# Mutating a minibinder against a Parcubacteria carbonic anhydrase

The target was a carbonic anhydrase from the Parcubacteria group, possibly a single domain of it, and the binder was a 93-residue miniprotein. Nothing here was measured: every structure and every effect on binding was computed.

Target sequence: MDHNCSTLVLCCMDWRLSPPQANLDEVLLKNNIVEPSGFDRVIIGGGVKSLASAEKETDIAFVIRQLDIGDTLHHVKKMVLINHSDCGAYGGSASFKSVDAEHQFHFEELNKAAKLIRTKYPNIEVQSYVAHLELKDQKWSVYLINKLG

Starting binder: MTVEVELERKPDESNREFLRRLKARLRELFKEYPDVEALNITIEASDGSEWLAAMSVDEDDEGGEGFIERLTHVIDRLWSRGIDIKSLVILEN

Computed backbone of the complex, before any changes:
């Protein structure tokens, strides 16, 4: 008997990403980004911010310890990195000149985090997404987007 | 079960005309496969870039109209950035 799972997800704590608002886990599951058997969750305010642009080295070390658990104890094969639009840790959408500028900034943050993770875990697949939050008819929804190449 | 839709932009087709064809194809898809719950959309852009959007279909989404509206939003954002769309591939997961 083992304690393995295939995927670890690192994302923000934002309340809009989960029921009764949006449902990020449902998007991940129904799009086969994570497995129906389960996946690890590392939920940190700011998503990848503590890896990509940490204020303190101890923040990086703390997040790395969490990823190490997924790697060494659960033997995950994939890490999925998710930053979301209108993230308070980055000052919200109002801090950006446009939606495009906000998305581009998060893609750059995800790329920085992905490089660090690939260096430390060379046998783990890394996927990155921006989770875009939209308010429609008084309810939040979410979709994931990334540039592939 | 896998559903595949591929739509390629015609040489003289405007953005509005392409979007109209896409919506018609999606409405046809939702009529043929009313149980579809999620779709991956790969977008090939005129600058050679590729984009992935992953969306779910809400359980109360009659005829997929909410999904179509969200996909339209994604496409409009790409167009507002000056990114023309050459083709789309849509797969059920």
């Amino acid at each position: 008997m083992d304690h393995n799972c295939s995927t670890l997800v690192l994302c923000c704590m934002d309340w809009r990403l989960s029921p009764p608002q949006a449902n990020l886990d449902e998007v991940l599951l129904k799009n086969n980004i994570v497995e129906p058997s389960g996946f690890d969750r590392v939920i940190i305010g700011g998503g990848v911010k503590s890896l990509a642009s940490a204020e303190k080295e101890t923040d990086i070390a703390f997040v790395i310890r969490q990823l190490d658990i997924g790697d060494t104890l659960h033997h995950v094969k994939k890490m999925v990195l998710i930053n979301h639009s209108d993230c308070g840790a980055y000052g919200g959408s109002a801090s950006f000149k446009s939606v495009d500028a906000e998305h581009q900034f998060h893609f750059e943050e995800l790329n920085k985090a992905a490089k660090l993770i690939r260096t430390k875990y060379p046998n783990i697949e890394v996927q990155s997404y921006v989770a875009h939050l939209e308010l429609k008819d008084q309810k939040w929804s979410v979709y994931l987007i990334n540039k592939l190449g | 079960m896998t559903v595949e839709v591929e739509l390629e932009r015609k040489p003289d087709e405007s953005n509005r005309e392409f979007l109209r064809r896409l919506k018609a194809r999606l409405r046809e898809l939702f009529k043929e496969y009313p149980d579809v719950e999620a779709l991956n959309i790969t977008i090939e852009a005129s600058d050679g870039s590729e984009w992935l959007a992953a969306m779910s279909v809400d359980e109360d989404d009659e005829g997929g109209e909410g999904f179509i509206e969200r996909l339209t939003h994604v496409i409009d954002r790409l167009w507002s950035r000056g990114i023309d769309i050459k083709s789309l591939v849509i797969l059920e997961n």

The binder laid its third strand alongside a strand at the target's C-terminal end. Binder E50, L52 and A54 made backbone hydrogen bonds to target L148, N146 and L144, respectively, while binder W51 rested against a patch including target F107 and I145. On one flank, the binder's second helix covered target Y143 and formed salt bridges with target D100, E134 and K136. On the other, its second strand and the preceding loop met a target helix bearing K30 and N31.

This design was the first lead, and each mutant was built from the lead of the moment.

## 1. M55->I

Binder M55, on strand 3, lay against target Y143 and hydrogen-bonded through its backbone to target N31. The mutant's predicted affinity stayed about level with the current lead, which was kept.

Isoleucine only grazed both residues. Loosening these contacts at little cost suggested that methionine contributed only modestly.

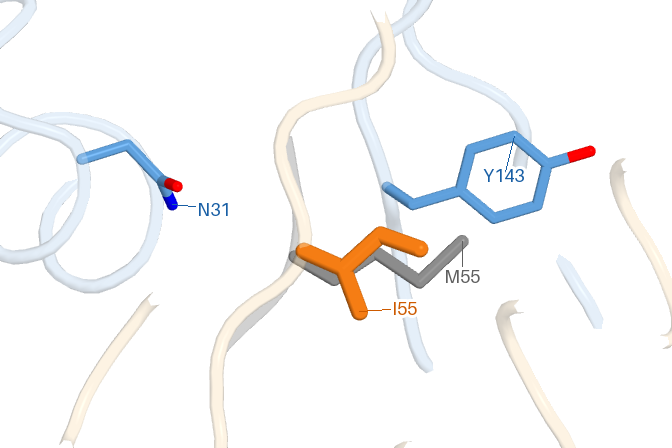
M55->I beside target N31 and Y143, with the old side chain gray, the new one orange and target residues blue. Each close-up shows one of several predicted models, with close polar atoms joined by dashes; the text goes by what most predictions agree on, which may be fewer bonds.

## 2. M55->Q/E69->Q

Binder M55 contacted target N31 and Y143, and E69 on helix 2 formed a salt bridge with target K136. With both mutations, predicted binding went down, and the lead was unchanged.

The mutant could not be placed reliably on the target. A more polar side chain beside an aromatic ring, the loss of a charge pair, or both may have been responsible.

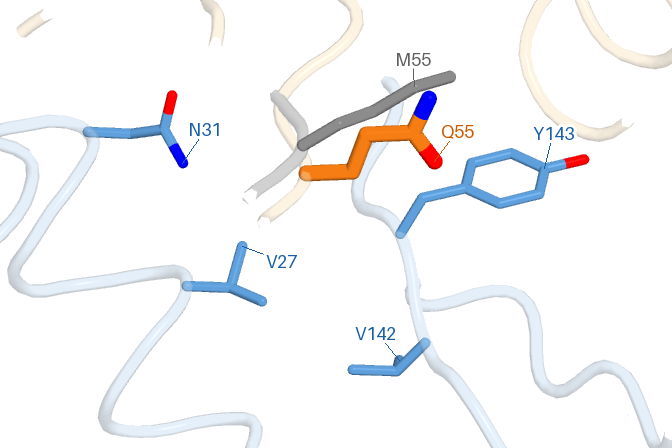
M55->Q with target V27, N31, V142 and Y143.

## 3. R77->H

From helix 2, binder R77 touched target V99, hydrogen-bonded to target H132 and Y143, and paired with target E134. The mutation was predicted to be affinity-reducing and was dropped.

No dependable binding pose emerged. Histidine is shorter than arginine and mostly uncharged, so it probably could not span the same partners.

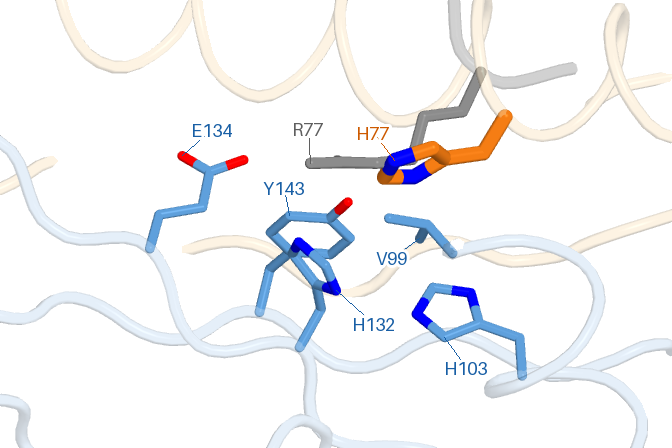
R77->H with target V99, H103, H132, E134 and Y143.

## 4. S56->K/R70->E/S80->L

These binder residues made only glancing contacts: S56 with target E26, V27 and N31, R70 with target E134 and S141, and S80 with target D100. The mutant's computed affinity remained close to that of the current lead, which stayed in place.

Binder K56 and E70 hardly engaged the target, and L80 found no stable partner. Elsewhere, binder M55 lost its contacts and R77 left target V99. Exchanging one set of marginal contacts for another apparently mattered little.

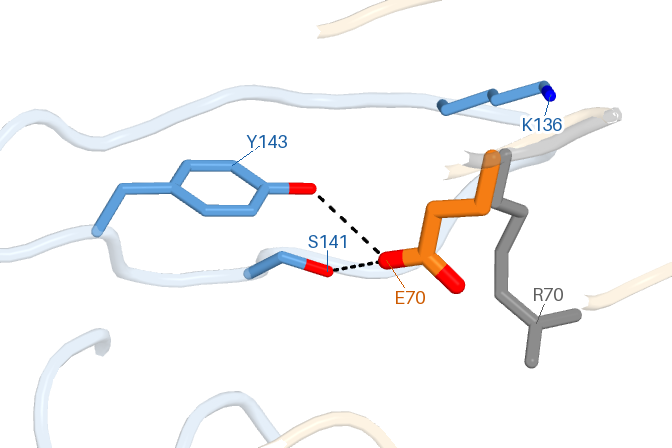
R70->E near target K136, S141 and Y143, with the old binder laid onto the new pose.

## 5. L52->S/E69->Q

Besides its backbone pairing, binder L52 nestled against target Y129 and L148, while E69 paired with target K136. Modelled binding fell relative to the current lead, and neither mutation was kept.

The pose was too uncertain to read. Serine offers little hydrophobic surface and may have weakened the strand pairing. However, E69->Q also appeared in mutant 2, so the loss could not be assigned to serine alone.

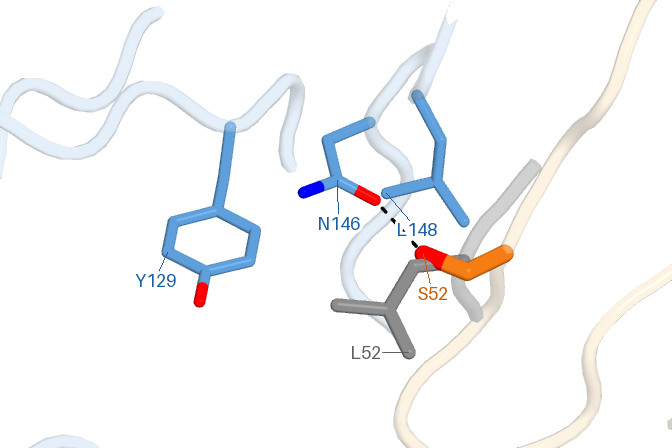
L52->S with target Y129, N146 and L148.

## 6. S56->N

Binder S56, on strand 3, just brushed target E26, V27 and N31. The prediction classed this mutation as affinity-enhancing, and the mutant became the current lead.

Binder N56 settled against target V27 and K30 and hydrogen-bonded to target N31. The longer, neutral amide seemed to bridge a gap that serine left open. That apparently outweighed the hydrogen bonds lost from binder M55, H73 and R77 to target N31, E134 and H132, respectively.

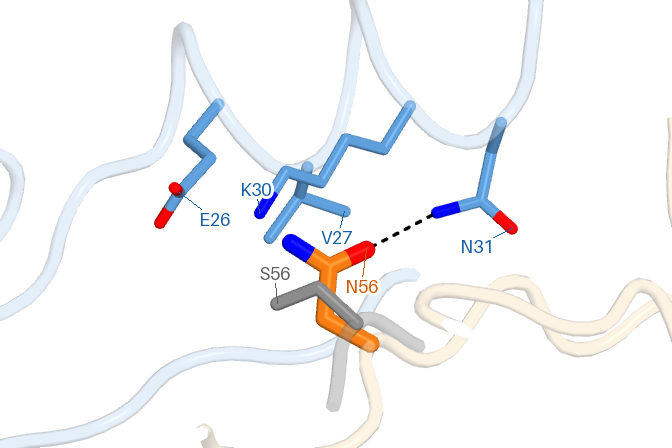
S56->N with target E26, V27, K30 and N31.

## 7. H73->R/R77->F

In the current lead, binder H73 scarcely reached target E134, while R77 touched target V99 and hydrogen-bonded to target Y143. The mutant's predicted affinity sank below the lead's, and it was set aside.

Binder R73 gained a salt bridge to target E134, and F77 lay against target D100, H103 and I145. Phenylalanine could not replace arginine's hydrogen bond and put a nonpolar ring beside a carboxylate, which may have cost more than the new bridge returned.

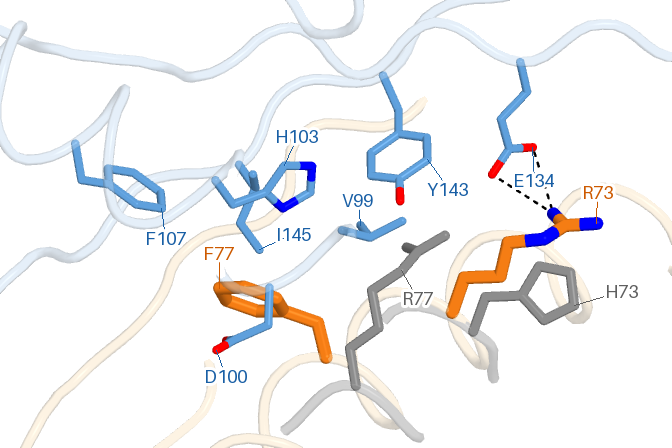
H73->R/R77->F with target V99, D100, H103, F107, E134, Y143 and I145.

## 8. A38->G/A53->L

Binder A38 on strand 2 leaned on target K30, and A53 on strand 3 only skimmed target L144 and I145. Together the mutations raised predicted binding, giving a new lead.

Binder L53 now covered target Y143 and I145, whereas G38 made little contact. New hydrogen bonds joined the backbone of binder L39 to target N31, and binder N56 to the backbone of target E26. Binder A54 also closed onto target L144. Leucine plausibly filled hydrophobic space while glycine let the target helix approach, though their effects were not separated.

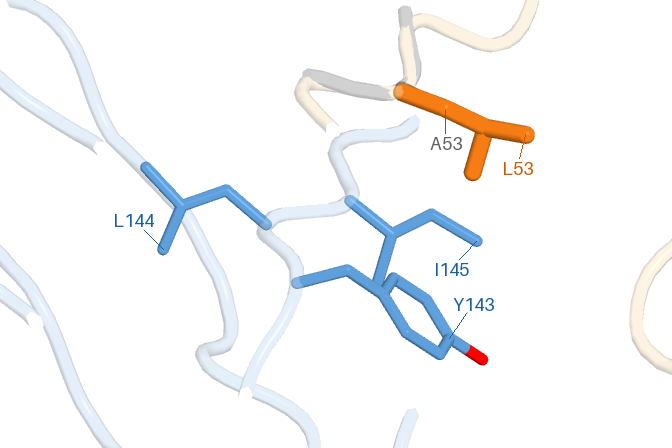
A53->L with target Y143, L144 and I145.

## 9. H73->R

Binder H73 still made only slight contact with target E134. On its own, the mutation was computed to enhance affinity, and it joined the lead.

Binder R73 formed a salt bridge with target E134, and nearby binder R70 came to rest on target Y143. Arginine's reach and charge likely suited the acidic partner. This pointed to R77->F as the liability in mutant 7, although the lead had changed in between.

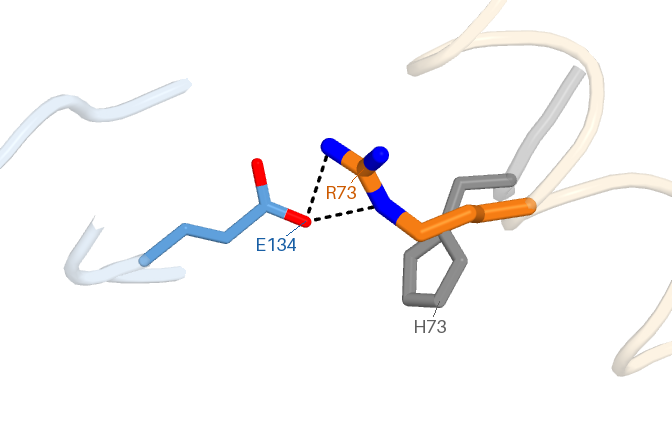
H73->R with target E134.

## 10. L39->M/S49->K

Binder L39 bonded to target N31 through its backbone, and S49 sat at the fringe of target K147 and G149. The mutant's expected affinity dropped below the current lead's, so it was discarded.

Binder M39 kept the backbone bond, but K49 brought a positive charge close to target K147. Binder W51 lost target F107, and R70 lost target E134 and Y143, although binder N93 gained a hydrogen bond to target N32. Repulsion between the lysines was a plausible cause, without excluding an effect of methionine.

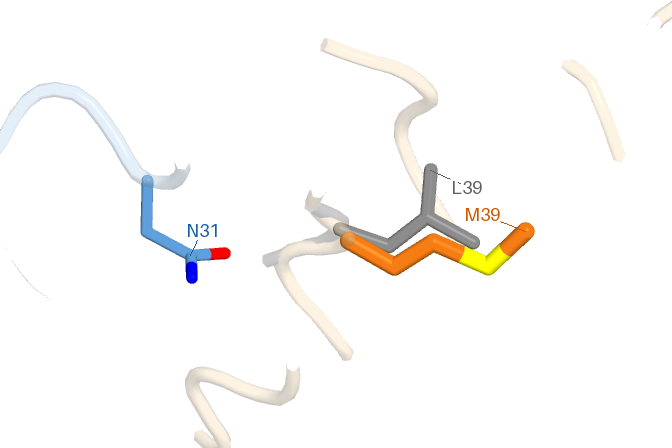
L39->M with target N31.

## 11. A54->P/R70->E

Binder A54 touched target N31 and L144 and paired with the latter's backbone. Binder R70 by now bridged to target E134 and lay on target Y143. Predicted binding went far down with these mutations, and the lead was retained.

The binder shifted, bringing P54 against target V27 and K30 and pairing E70 with target K136. Binder E37 and L39 lost their holds on the target helix. Proline lacks the backbone NH used in strand pairing, which could explain the slip, and reversing a charge beside target E134 may have added to it.

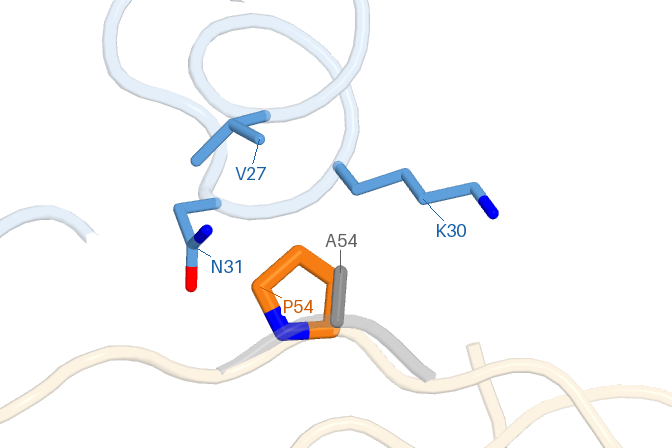
A54->P near target V27, K30 and N31, with the old binder laid onto the new pose.

## 12. E69->L/N93->Y

Binder E69 paired with target K136, and the terminal N93 touched target N32 and made a backbone hydrogen bond to it. The pair was predicted to be roughly affinity-neutral and was not adopted.

Binder L69 had no lasting contact, while Y93 stayed against target N32 without the hydrogen bond. These polar interactions seemed dispensable here, perhaps because water competes well at an interface's rim.

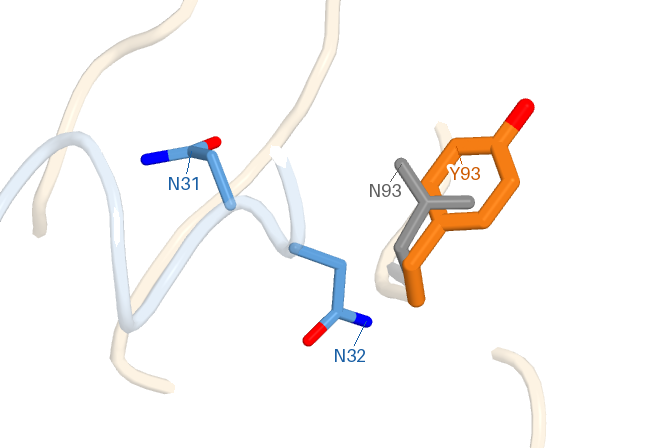
N93->Y with target N31 and N32.

## 13. A54->Y

Binder A54 held its methyl group against target N31 and L144 within the paired strands. The tyrosine mutant's modelled affinity fell far below the current lead's, and it was rejected.

Binder Y54 preserved the backbone pairing and reached target Y129. However, binder L39 and N40 lost their hydrogen bonds to target N31, and W51 lost target F107. In these surroundings, the large ring probably crowded its neighbours.

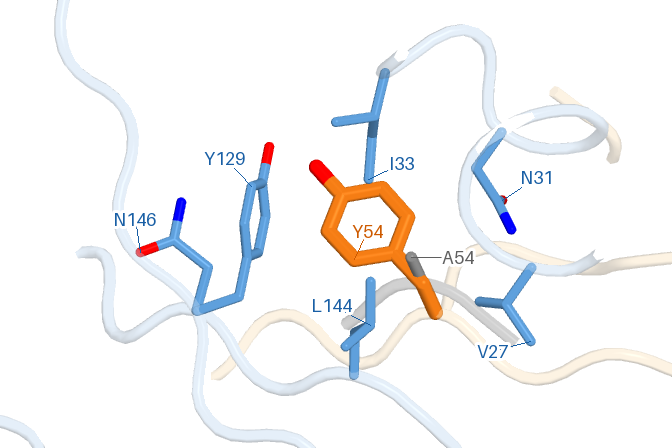
A54->Y with target V27, N31, I33, Y129, L144 and N146.

## 14. A54->N/R70->Q

Binder A54 contacted target N31 and L144, and R70 engaged target E134 and Y143. Computed binding dropped steeply, leaving the current lead in place.

The pose shifted again. Binder N54 left target L144 for target E26, V27 and K30, and Q70 merely grazed target K136. Asparagine is polar and a poor strand former, and glutamine cannot make a salt bridge, so either mutation could have contributed.

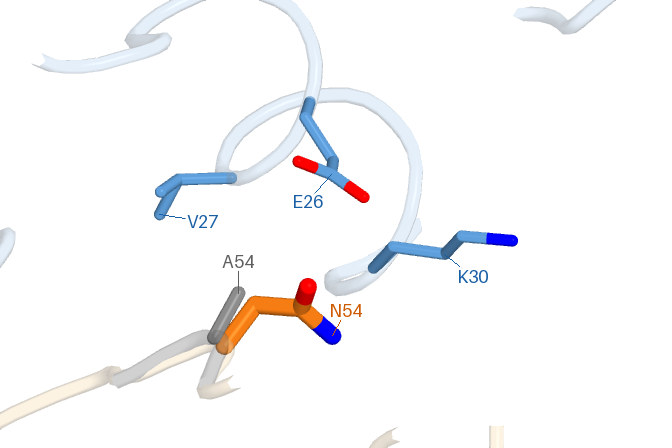
A54->N near target E26, V27 and K30, with the old binder laid onto the new pose.

## 15. R73->L

Binder R73 formed a salt bridge with target E134. Its replacement was predicted to reduce affinity, so arginine stayed.

Leucine hardly reached the glutamate, and binder R70 came away from target Y143. This mirrored mutant 9 and supported the inference that a long, positive side chain mattered here.

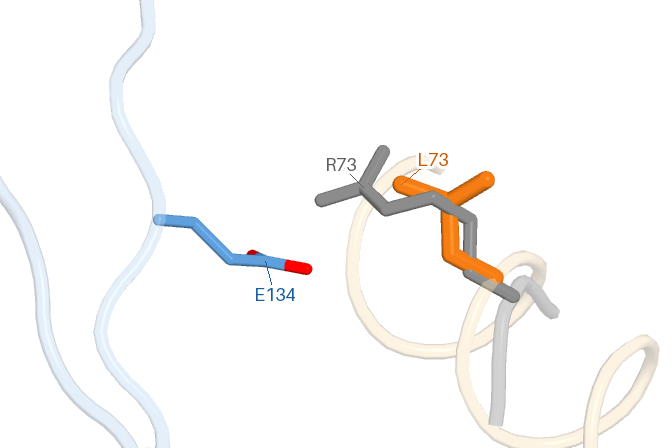
R73->L with target E134.

## 16. N40->S/A54->Y

Binder N40 on strand 2 hydrogen-bonded to target N31, and A54 touched target N31 and L144. The mutant's predicted affinity rose above the current lead's, and both mutations were carried forward.

Binder S40 largely withdrew from target N31, while Y54 lay against target N31, I33, Y129 and L144 with its backbone pairing intact. Binder N93 picked up a hydrogen bond to target N31. On the other hand, binder L52 lost target Y129, R70 lost target E134 and Y143, and E37 approached the like-charged target E26.

Only N40->S distinguished this mutant from mutant 13, so serine turned a large predicted loss into a gain, probably by making room for the ring. Whether it would have helped without tyrosine in that lead was not tested.

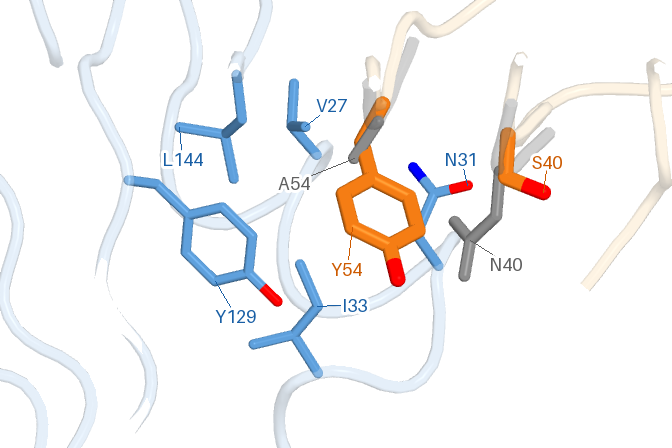
N40->S/A54->Y with target V27, N31, I33, Y129 and L144.

## 17. G38->A/L53->A

Binder G38 lightly touched target K30 and N31, and L53 covered target Y143 and I145. Restoring the alanines lowered predicted binding, and the lead was unchanged.

Binder A38 regained target K30, but A53 made only faint contact, and binder L39 lost its backbone bond to target N31. Binder E37 no longer sat close to target E26, which apparently did not compensate. The result agreed with mutant 8, again without separating the two positions.

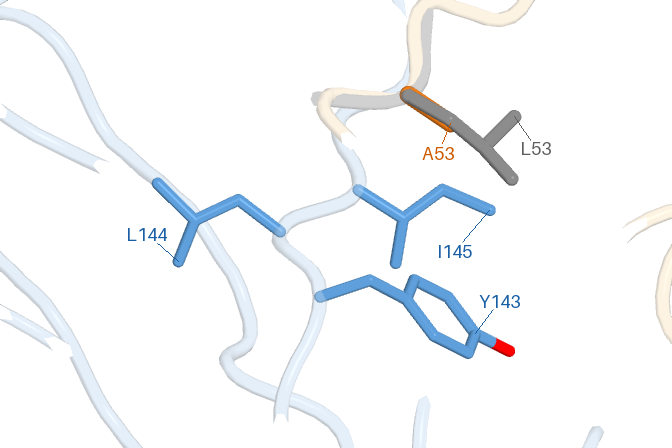
L53->A with target Y143, L144 and I145.

## 18. E37->I/Y54->V/R81->L

Binder E37 paired with target K30 but lay near target E26. Binder Y54 contacted target N31, I33, Y129 and L144, and R81 on helix 2 bridged to target D100. The mutant's computed affinity climbed above the current lead's, and it took over as lead.

Binder I37 and L81 stayed against target K30 and D100, respectively, without salt bridges. Binder V54 kept target N31 and L144 along with the backbone pairing, and R70 recovered target E134 and Y143. Relief of charge repulsion and valine's preference for strands were plausible contributors, but no mutation could be credited alone. The contacts offered no clear reason for leucine to help.

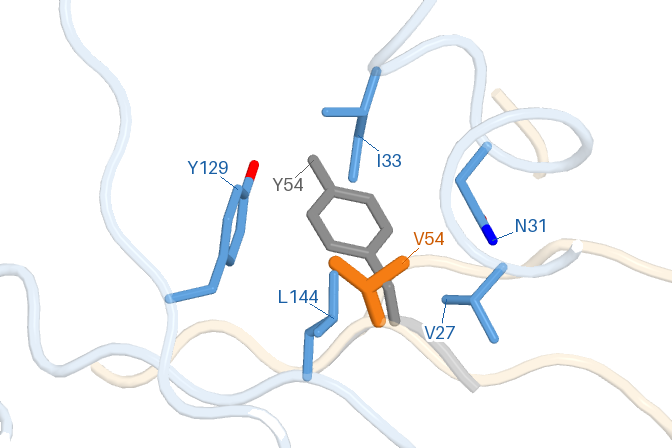
Y54->V with target V27, N31, I33, Y129 and L144.

## The resulting design and what the predictions favored

Mutant 18 was the best design overall, with a confidently modelled interface and far better predicted binding than the start. It carried E37->I/A38->G/N40->S/A53->L/A54->V/S56->N/H73->R/R81->L.

Final binder: MTVEVELERKPDESNREFLRRLKARLRELFKEYPDVIGLSITIEASDGSEWLLVMNVDEDDEGGEGFIERLTRVIDRLWSLGIDIKSLVILEN

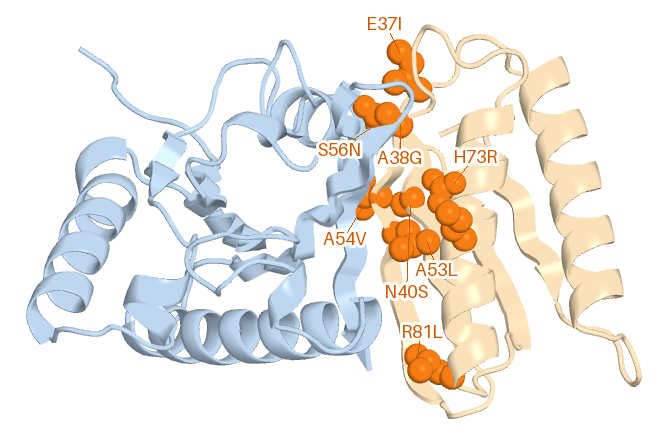
The whole final complex, with the target pale blue, the binder pale orange and side chains that differ from the start as orange spheres.

The predictions favored an intact strand pairing, from binder positions 50, 52 and 54 to target L148, N146 and L144, lined with hydrophobic side chains. Binder W51 covered target F107 and I145, L52 met target L148, and L53, introduced with G38, covered target Y143 and I145. Position 54 accepted alanine or, in the best design, valine. Tyrosine was favored there only with the smaller serine at binder position 40.

Around this core, the predictions favored polar side chains long enough to reach their partners. These were asparagine at binder 56 for target N31 and the E26 backbone, arginine at 73 for target E134, and arginine at 77 for target V99 and Y143. Binder R70 also engaged target E134, although its contribution was never isolated. The salt bridges from binder 37, 69 and 81 appeared replaceable.

The predictions disfavored histidine or phenylalanine at binder 77 and leucine at 73. Combined mutants also warned, less conclusively, against lysine at binder 49 beside target K147, serine at 52, and glutamine at 55 or 69. Proline or asparagine at 54, each paired with the loss of R70, shifted the whole binder and came with some of the largest predicted losses.